# Minibinder variants against a plasmid stabilization system protein

The target was a plasmid stabilization system protein from Actinomycetes.

Target sequence: MNWHVSRSPHTIDAILGLPVEAQLALLDLIEALEVDPYAVSEPYGIDDKITRQASFGEHGLLVMLVNPLTSRITPLSFMWTG

Starting binder sequence: SREEREVAEQLAAVIKKFFKEKAGVELPPMDSADEVLELGSLLLFFDPNHKEARRLYDKLEEIVKSQ

A model of the two together, with the target as the first chain:
């Protein structure tokens, strides 16, 4: 079963605000998330199994909600420190 | 519809408060009833006894199904 990373208008706007190298790295992360988000993510704060973080590229961090009931991932924030 | 928007806004507020209090995260704006239902289902998975969220979720789901 494949997971789906949600792409709301707010999420799309945040992605487009990243540098091109960050956008390319994020595509690689999204592909991995759609296979298995738990394989490539870690708890964000306390491990509630829902609120998770994953790195992308050398400088990126995605914070997200992982919904195992619907196999959907909701991005919350993107950080790029490069 | 007006009823759908009002219920969705109420549930979205409950969801935003829940995740801020429980996980310390700020949710982005939810732009559709489907998004609200998605995140509402996640809230209820985490806290199945959340009475207000359950009531609003069931109401919104019924409205969306009827359209």
């Amino acid at each position: 079963m494949n997971w789906h990373v949600s792409r709301s208008p707010h999420t799309i706007d945040a992605i487009l605000g990243l540098p091109v190298e960050a956008q390319l790295a994020l595509l690689d992360l999204i592909e991995a998330l759609e296979v298995d988000p738990y394989a490539v993510s870690e708890p964000y704060g306390i491990d509630d199994k829902i609120t998770r973080q994953a790195s992308f590229g050398e400088h990126g961090l995605l914070v997200m909600l992982v919904n195992p009931l619907t196999s959907r991932i909701t991005p919350l924030s993107f950080m790029w420190t490069g | 519809s007006r009823e759908e928007r009002e219920v969705a806004e109420q549930l979205a507020a409950v969801i935003k408060k829940f995740f801020k209090e429980k996980a310390g995260v700020e949710l982005p704006p939810m732009d559709s009833a489907d998004e609200v239902l998605e995140l509402g289902s996640l809230l209820l998975f985490f806290d199945p006894n959340h009475k207000e969220a359950r009531r609003l979720y069931d109401k919104l789901e019924e409205i969306v199904k009827s359209q």

All structures and binding effects here were predicted by computation, and none was measured experimentally.

## The binder's first helix and connecting loop

The first step, F to G at position 19, gave a poorer predicted binder than the starting design, which stayed the parent. In the binder's first helix, F19 had rested against target L65, and with glycine the complex could not be modelled reliably. Glycine removes a hydrophobic ring and tends to loosen helices, so either effect may have contributed.

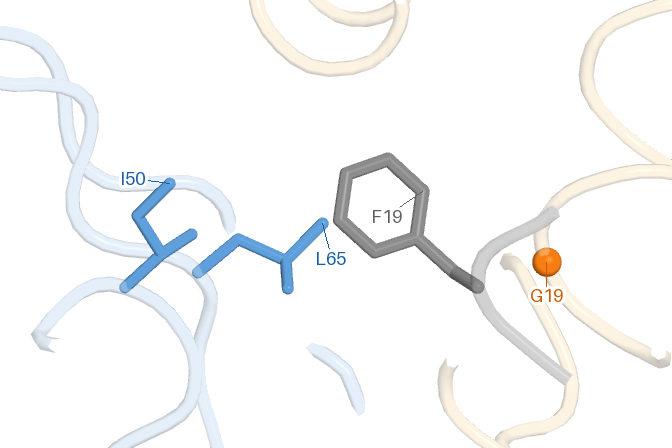
F to G at position 19 near target I50 and L65, with the old side chain in gray, the new one in orange and target residues in blue. Only one of the repeated predictions is pictured each time, with dashes for its possible hydrogen bonds; the discussion ignores those that don't recur across predictions.

With P to T at position 28, the design came out behind in the prediction. This loop proline had lain against target H10 and L76, whereas the threonine variant had no dependable placement on the target. Proline restricts the backbone and may have held the loop in a shape suited to that surface.

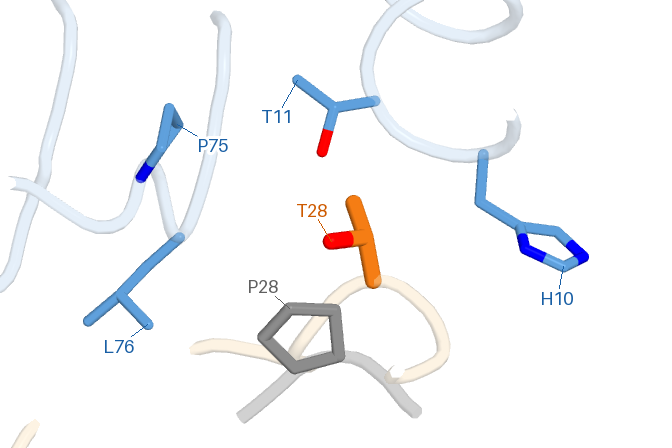
P to T at position 28, with target H10, T11, P75 and L76.

## The second helix, facing target I50 and L69

F to I at position 46 made a better predicted binder and became the parent. F46 had touched target D48 and I50, while the isoleucine kept only the I50 contact. A smaller aliphatic side chain may have fitted more easily against this target loop, though the contacts alone did not explain the gain.

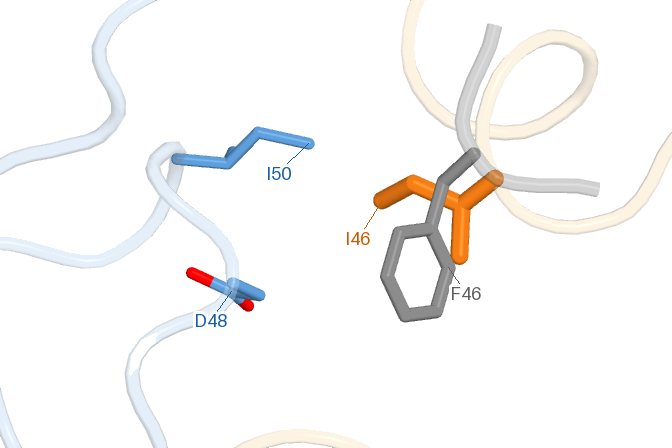
F to I at position 46, with target D48 and I50.

The next mutation, F to N at position 45, was expected to hurt badly. In the parent, F45 leaned on target L69, and with asparagine no trustworthy bound arrangement emerged. A polar amide was probably a poor substitute for the ring as a partner for leucine.

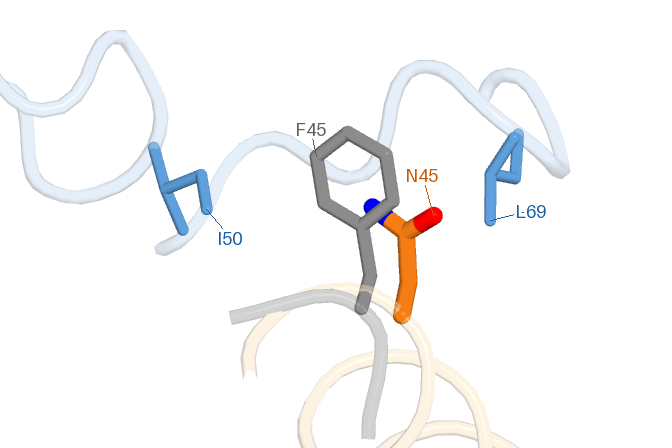
F to N at position 45, with target I50 and L69.

L to W at position 42 came out far behind the parent in the prediction. L42 had sat among target I50, L65 and N67, and the tryptophan variant could not be placed with any certainty. The large indole likely needed more room than there was between the helix and the target.

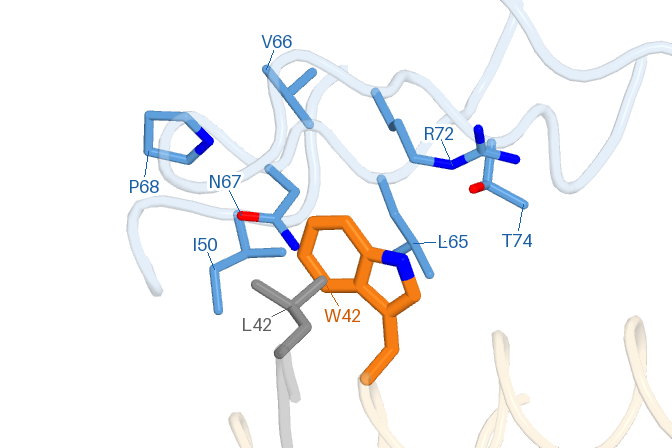
L to W at position 42, with target residues including I50, L65 and N67.

Changing L to I at position 42 produced a poorer predicted binder. Isoleucine still reached target I50, L65 and N67, but binder E38 lost its backbone hydrogen bond to target N67, and binder D31 lost contact with target P9. Isoleucine matches leucine in size but branches closer to the backbone, which may have shifted the helix on the target.

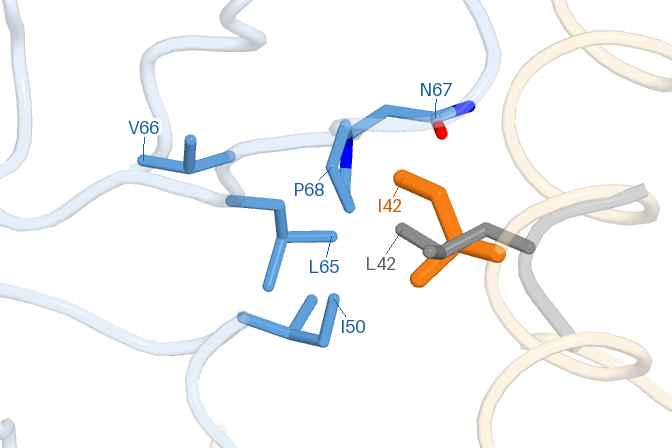
L to I at position 42, with target I50, L65, V66, N67 and P68.

L to A at position 42 came out far ahead in the prediction and was carried forward alongside binder I46. Alanine only grazed target I50 and N67, giving up the leucine's packing against them and L65. Elsewhere, binder E38 gained contact with target N67, binder F45 with target K49, and binder I46 with target D48, although binder D31 drew back from target P9. The small side chain apparently let its neighbors on the helix settle against the target, which may have been worth more than its own packing.

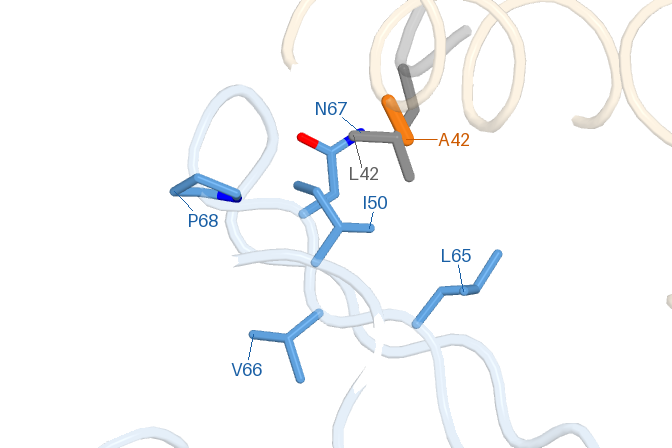
L to A at position 42, with target I50, L65, V66, N67 and P68.

## Along the target's strands and adjoining loops

L to E at position 39 left predicted binding about the same, and the parent was retained. Glutamate kept the leucine's contact with target T74 and added a hydrogen bond to it. Binder L27 also reached target L65, while binder E38 stopped packing against target N67. The new bond may only have repaid the cost of taking a charged group partly out of water.

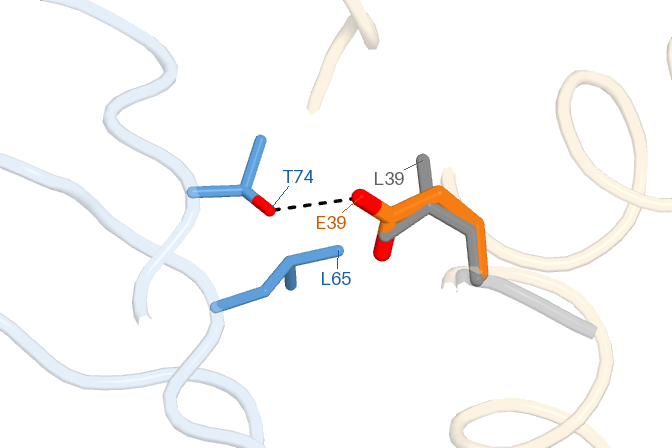
L to E at position 39, with target L65 and T74.

A much poorer predicted binder resulted from P to R at position 28. Arginine kept the contacts with target H10 and L76, reached target A14 and F78, and hydrogen-bonded to the target backbone at P75 and L76. Nearby contacts rearranged: binder K22 formed a salt bridge with target D48, binder A23 moved from target T51 to Y44, and binder V25 lost target Y44. As with threonine, removing the proline may have altered the loop's shape, and the added contacts did not compensate.

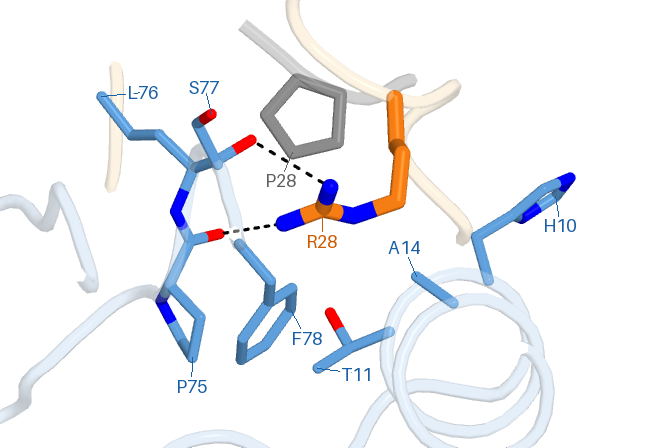
P to R at position 28, with target residues including H10, A14, P75, L76 and F78.

E to I at position 38 was expected to hurt considerably. The glutamate side chain had hydrogen-bonded to target N67 and T70. Isoleucine kept the backbone bond to N67 and still lay against target T70 and R72, and binder A42 gained packing with target I50. A hydrocarbon side chain cannot make hydrogen bonds, however, and leaving these polar target groups without their partner was the likely cost.

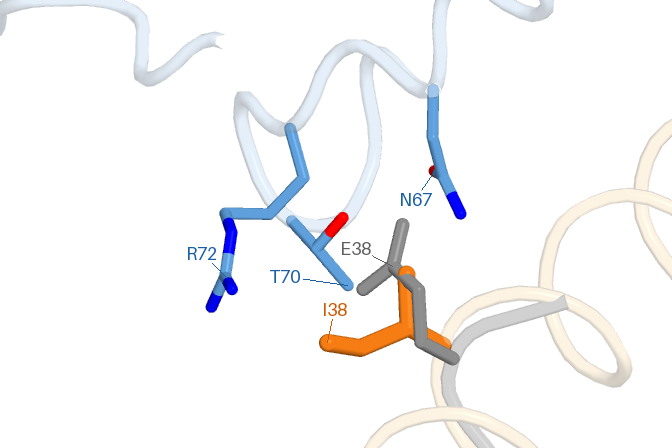
E to I at position 38, with target N67, T70 and R72.

F to V at position 45 came out level with the parent in the prediction and was not kept. By this step F45 touched target K49, I50, P68 and L69. Valine held only I50 and L69, and binder E38 lost its packing against target N67. Nonpolar contact with the target's isoleucine and leucine seemed sufficient, even without an aromatic ring.

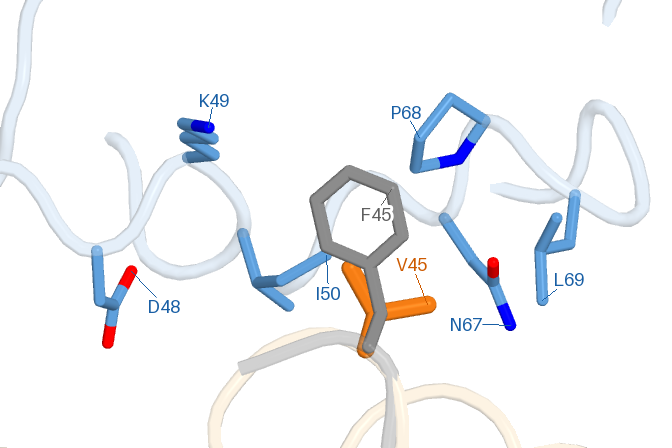
F to V at position 45, with target residues including K49, I50, P68 and L69.

The prediction put F to R at position 45 far behind the parent. Like valine, arginine retained target I50 and L69 and gave up K49 and P68. Packing was also lost between binder A23 and target T51, and between binder E38 and target N67. Taken with the asparagine and valine results, this suggested a need for hydrophobic character, and a positive charge near target K49 may have added to the penalty.

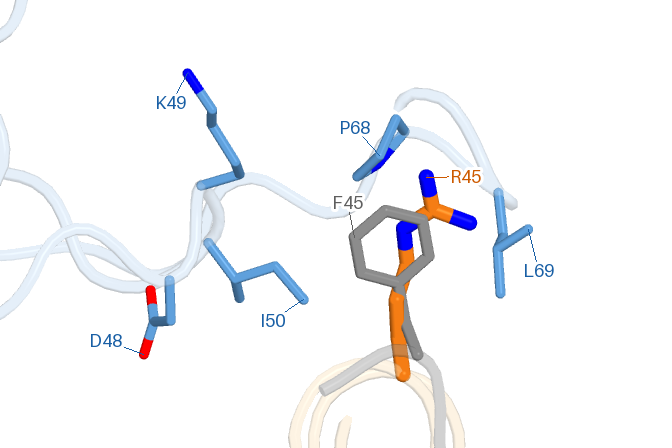
F to R at position 45, with target D48, K49, I50, P68 and L69.

## The tip of the first helix and the binder loop

A to Y at position 23 yielded a far poorer predicted binder. The alanine had sat against target T51. Tyrosine preserved that contact and added a hydrogen bond to target D48, but binder F45 lost target K49. The long phenolic side chain may have disturbed the fit of the target loop that the second helix also used.

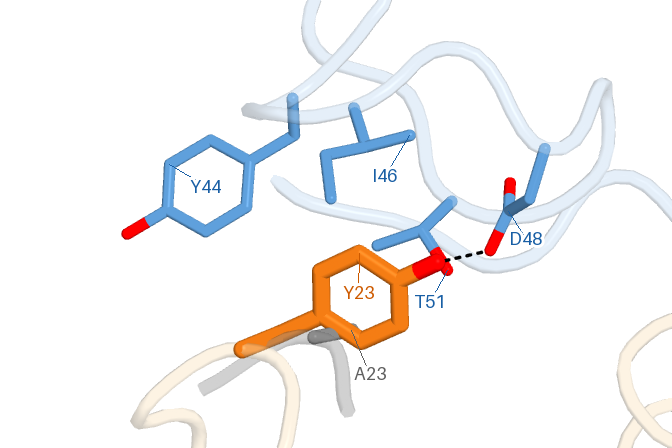
A to Y at position 23, with target Y44, I46, D48 and T51.

E to H at position 26 was expected neither to help nor to hurt, so the glutamate stayed. Both residues merely brushed target L76. With so little contact, the change in charge and shape probably had little to act on.

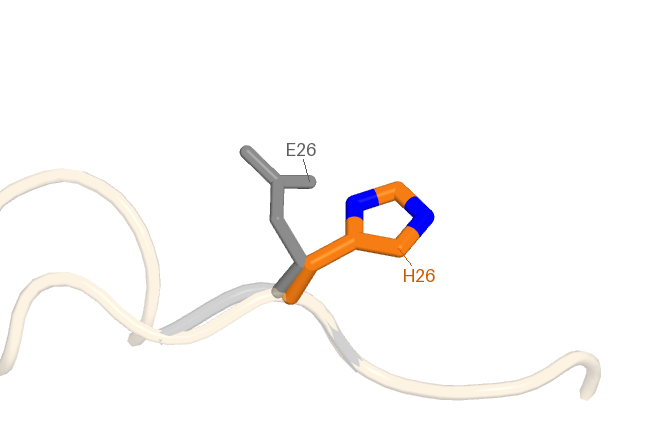
E to H at position 26, with no target residue near enough to be drawn.

After D to F at position 31, the design fell behind in the prediction. Aspartate had made only glancing contact with target P9, and phenylalanine found no consistent partner on the target. Binder F45 also lost target K49. The mutation likely left a hydrophobic ring exposed where a polar residue had suited the loop.

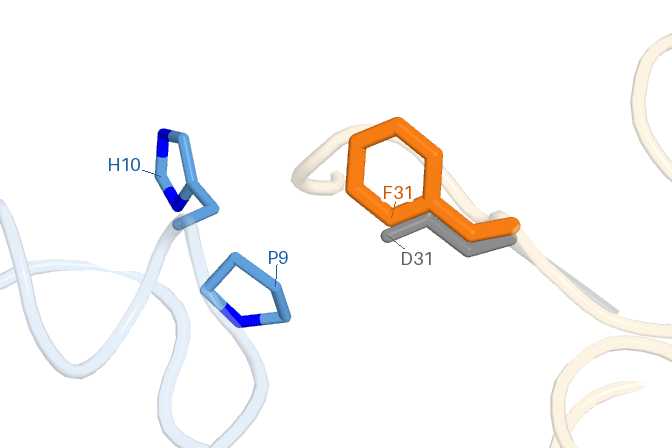
D to F at position 31, with target P9 and H10.

A to H at position 23 made little difference to predicted binding, and the parent kept its alanine. Histidine maintained the packing against target T51, reached the target's own I46, and hydrogen-bonded to target D48, T51 and the backbone of Y44. Its smaller ring seemed easier to accommodate than tyrosine, but burying polar atoms may have cancelled the benefit of the new bonds.

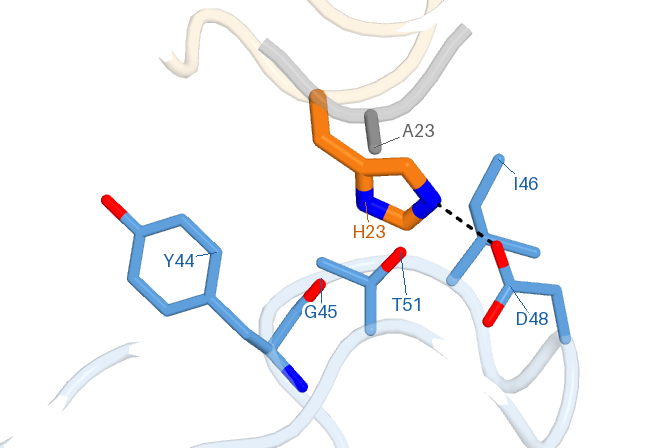
A to H at position 23, with target Y44, G45, I46, D48 and T51.

## The second helix, facing target N67 and R72

E to N at position 38 was expected to help, and this variant became the parent. Asparagine preserved the backbone bond to target N67, the hydrogen bonds to target N67 and T70, and the packing against target T70 and R72, though it no longer packed against N67. Binder D34 gained a salt bridge with target R72. The shorter, neutral amide supplied the hydrogen bonding that isoleucine had lacked, and it may have left R72 freer to pair with the aspartate.

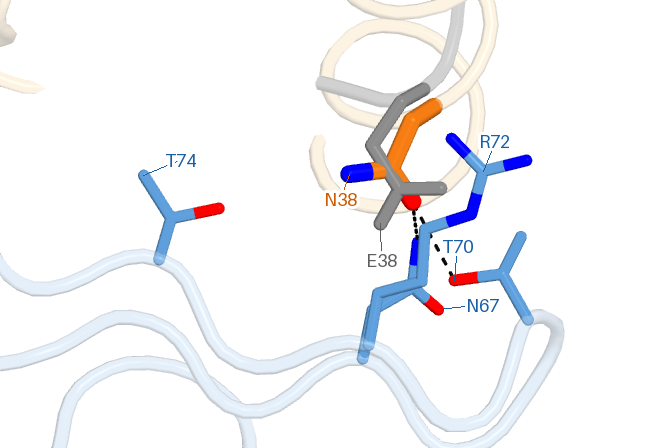
E to N at position 38, with target N67, T70, R72 and T74.

Against that parent, A to V at position 42 came out far behind in the prediction. Valine pressed against target I50 and N67, which alanine had only skimmed, and binder E35 gained a salt bridge with target R72. However, binder A23, N38 and F45 lost their packing with target T51, T70 and P68, respectively. Even this modest, branched addition seemed to unseat the helix, in line with the other residues larger than alanine.

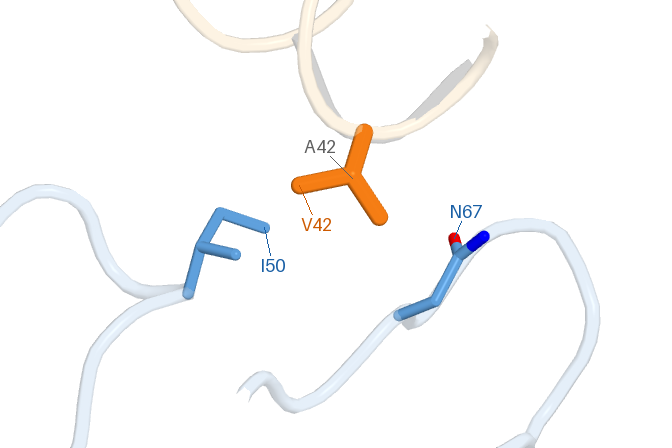
A to V at position 42, with target I50 and N67.

D to T at position 34 gave a comparable predicted binder and was not carried forward. The salt bridge to target R72 disappeared, and threonine made no lasting contact with the target. That bridge therefore seemed dispensable and was unlikely to be the main reason asparagine had helped at position 38.

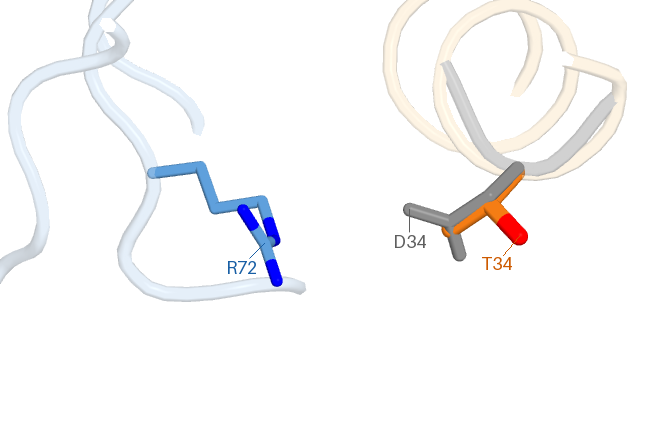
D to T at position 34, with target R72.

## The interface as a whole

The best design combined F to I at position 46, L to A at position 42 and E to N at position 38. It was a far better predicted binder than the starting design, and its interface was modelled with confidence.

Final binder sequence: SREEREVAEQLAAVIKKFFKEKAGVELPPMDSADEVLNLGSALLFIDPNHKEARRLYDKLEEIVKSQ

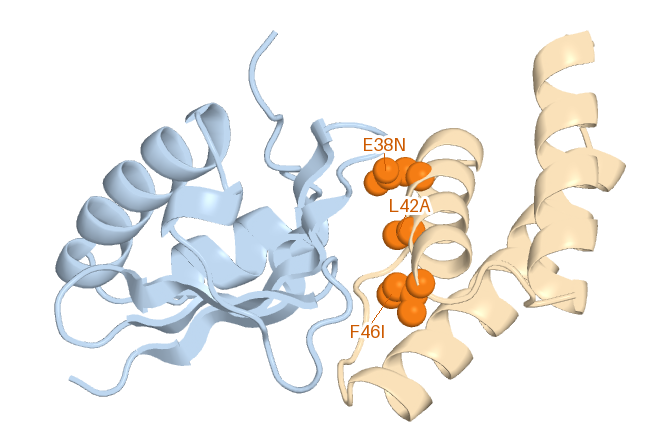
The whole final complex, with the target in pale blue, the binder in pale orange and the side chains that differ from the start as orange spheres.

The predictions favored a second helix with a hydrogen-bonding side chain at position 38, preferably asparagine, facing target N67 and T70, and a very small one at position 42. Positions 45 and 46 did best with hydrophobic residues: phenylalanine or valine at 45 against target I50 and L69, and isoleucine over phenylalanine at 46. Binder S41 and E35 also hydrogen-bonded to target N67 and T74, respectively, although neither was tested by mutation.

Outside that helix, the predictions favored keeping binder F19 against target L65 and the rigid binder P28 beside target H10, with alanine or histidine at position 23 against target T51. Binder positions 26, 34 and 39 each tolerated the one substitution tried.

The choices to avoid in the binder, according to the predictions, were side chains larger than alanine at 42, polar or charged ones at 45, a purely hydrophobic one at 38, glycine at 19, tyrosine at 23, phenylalanine at 31 and replacement of the proline at 28. Extra contacts at a single position were a poor guide, and predicted binding was best served by side chains that matched the local chemistry and let their neighbors reach the target.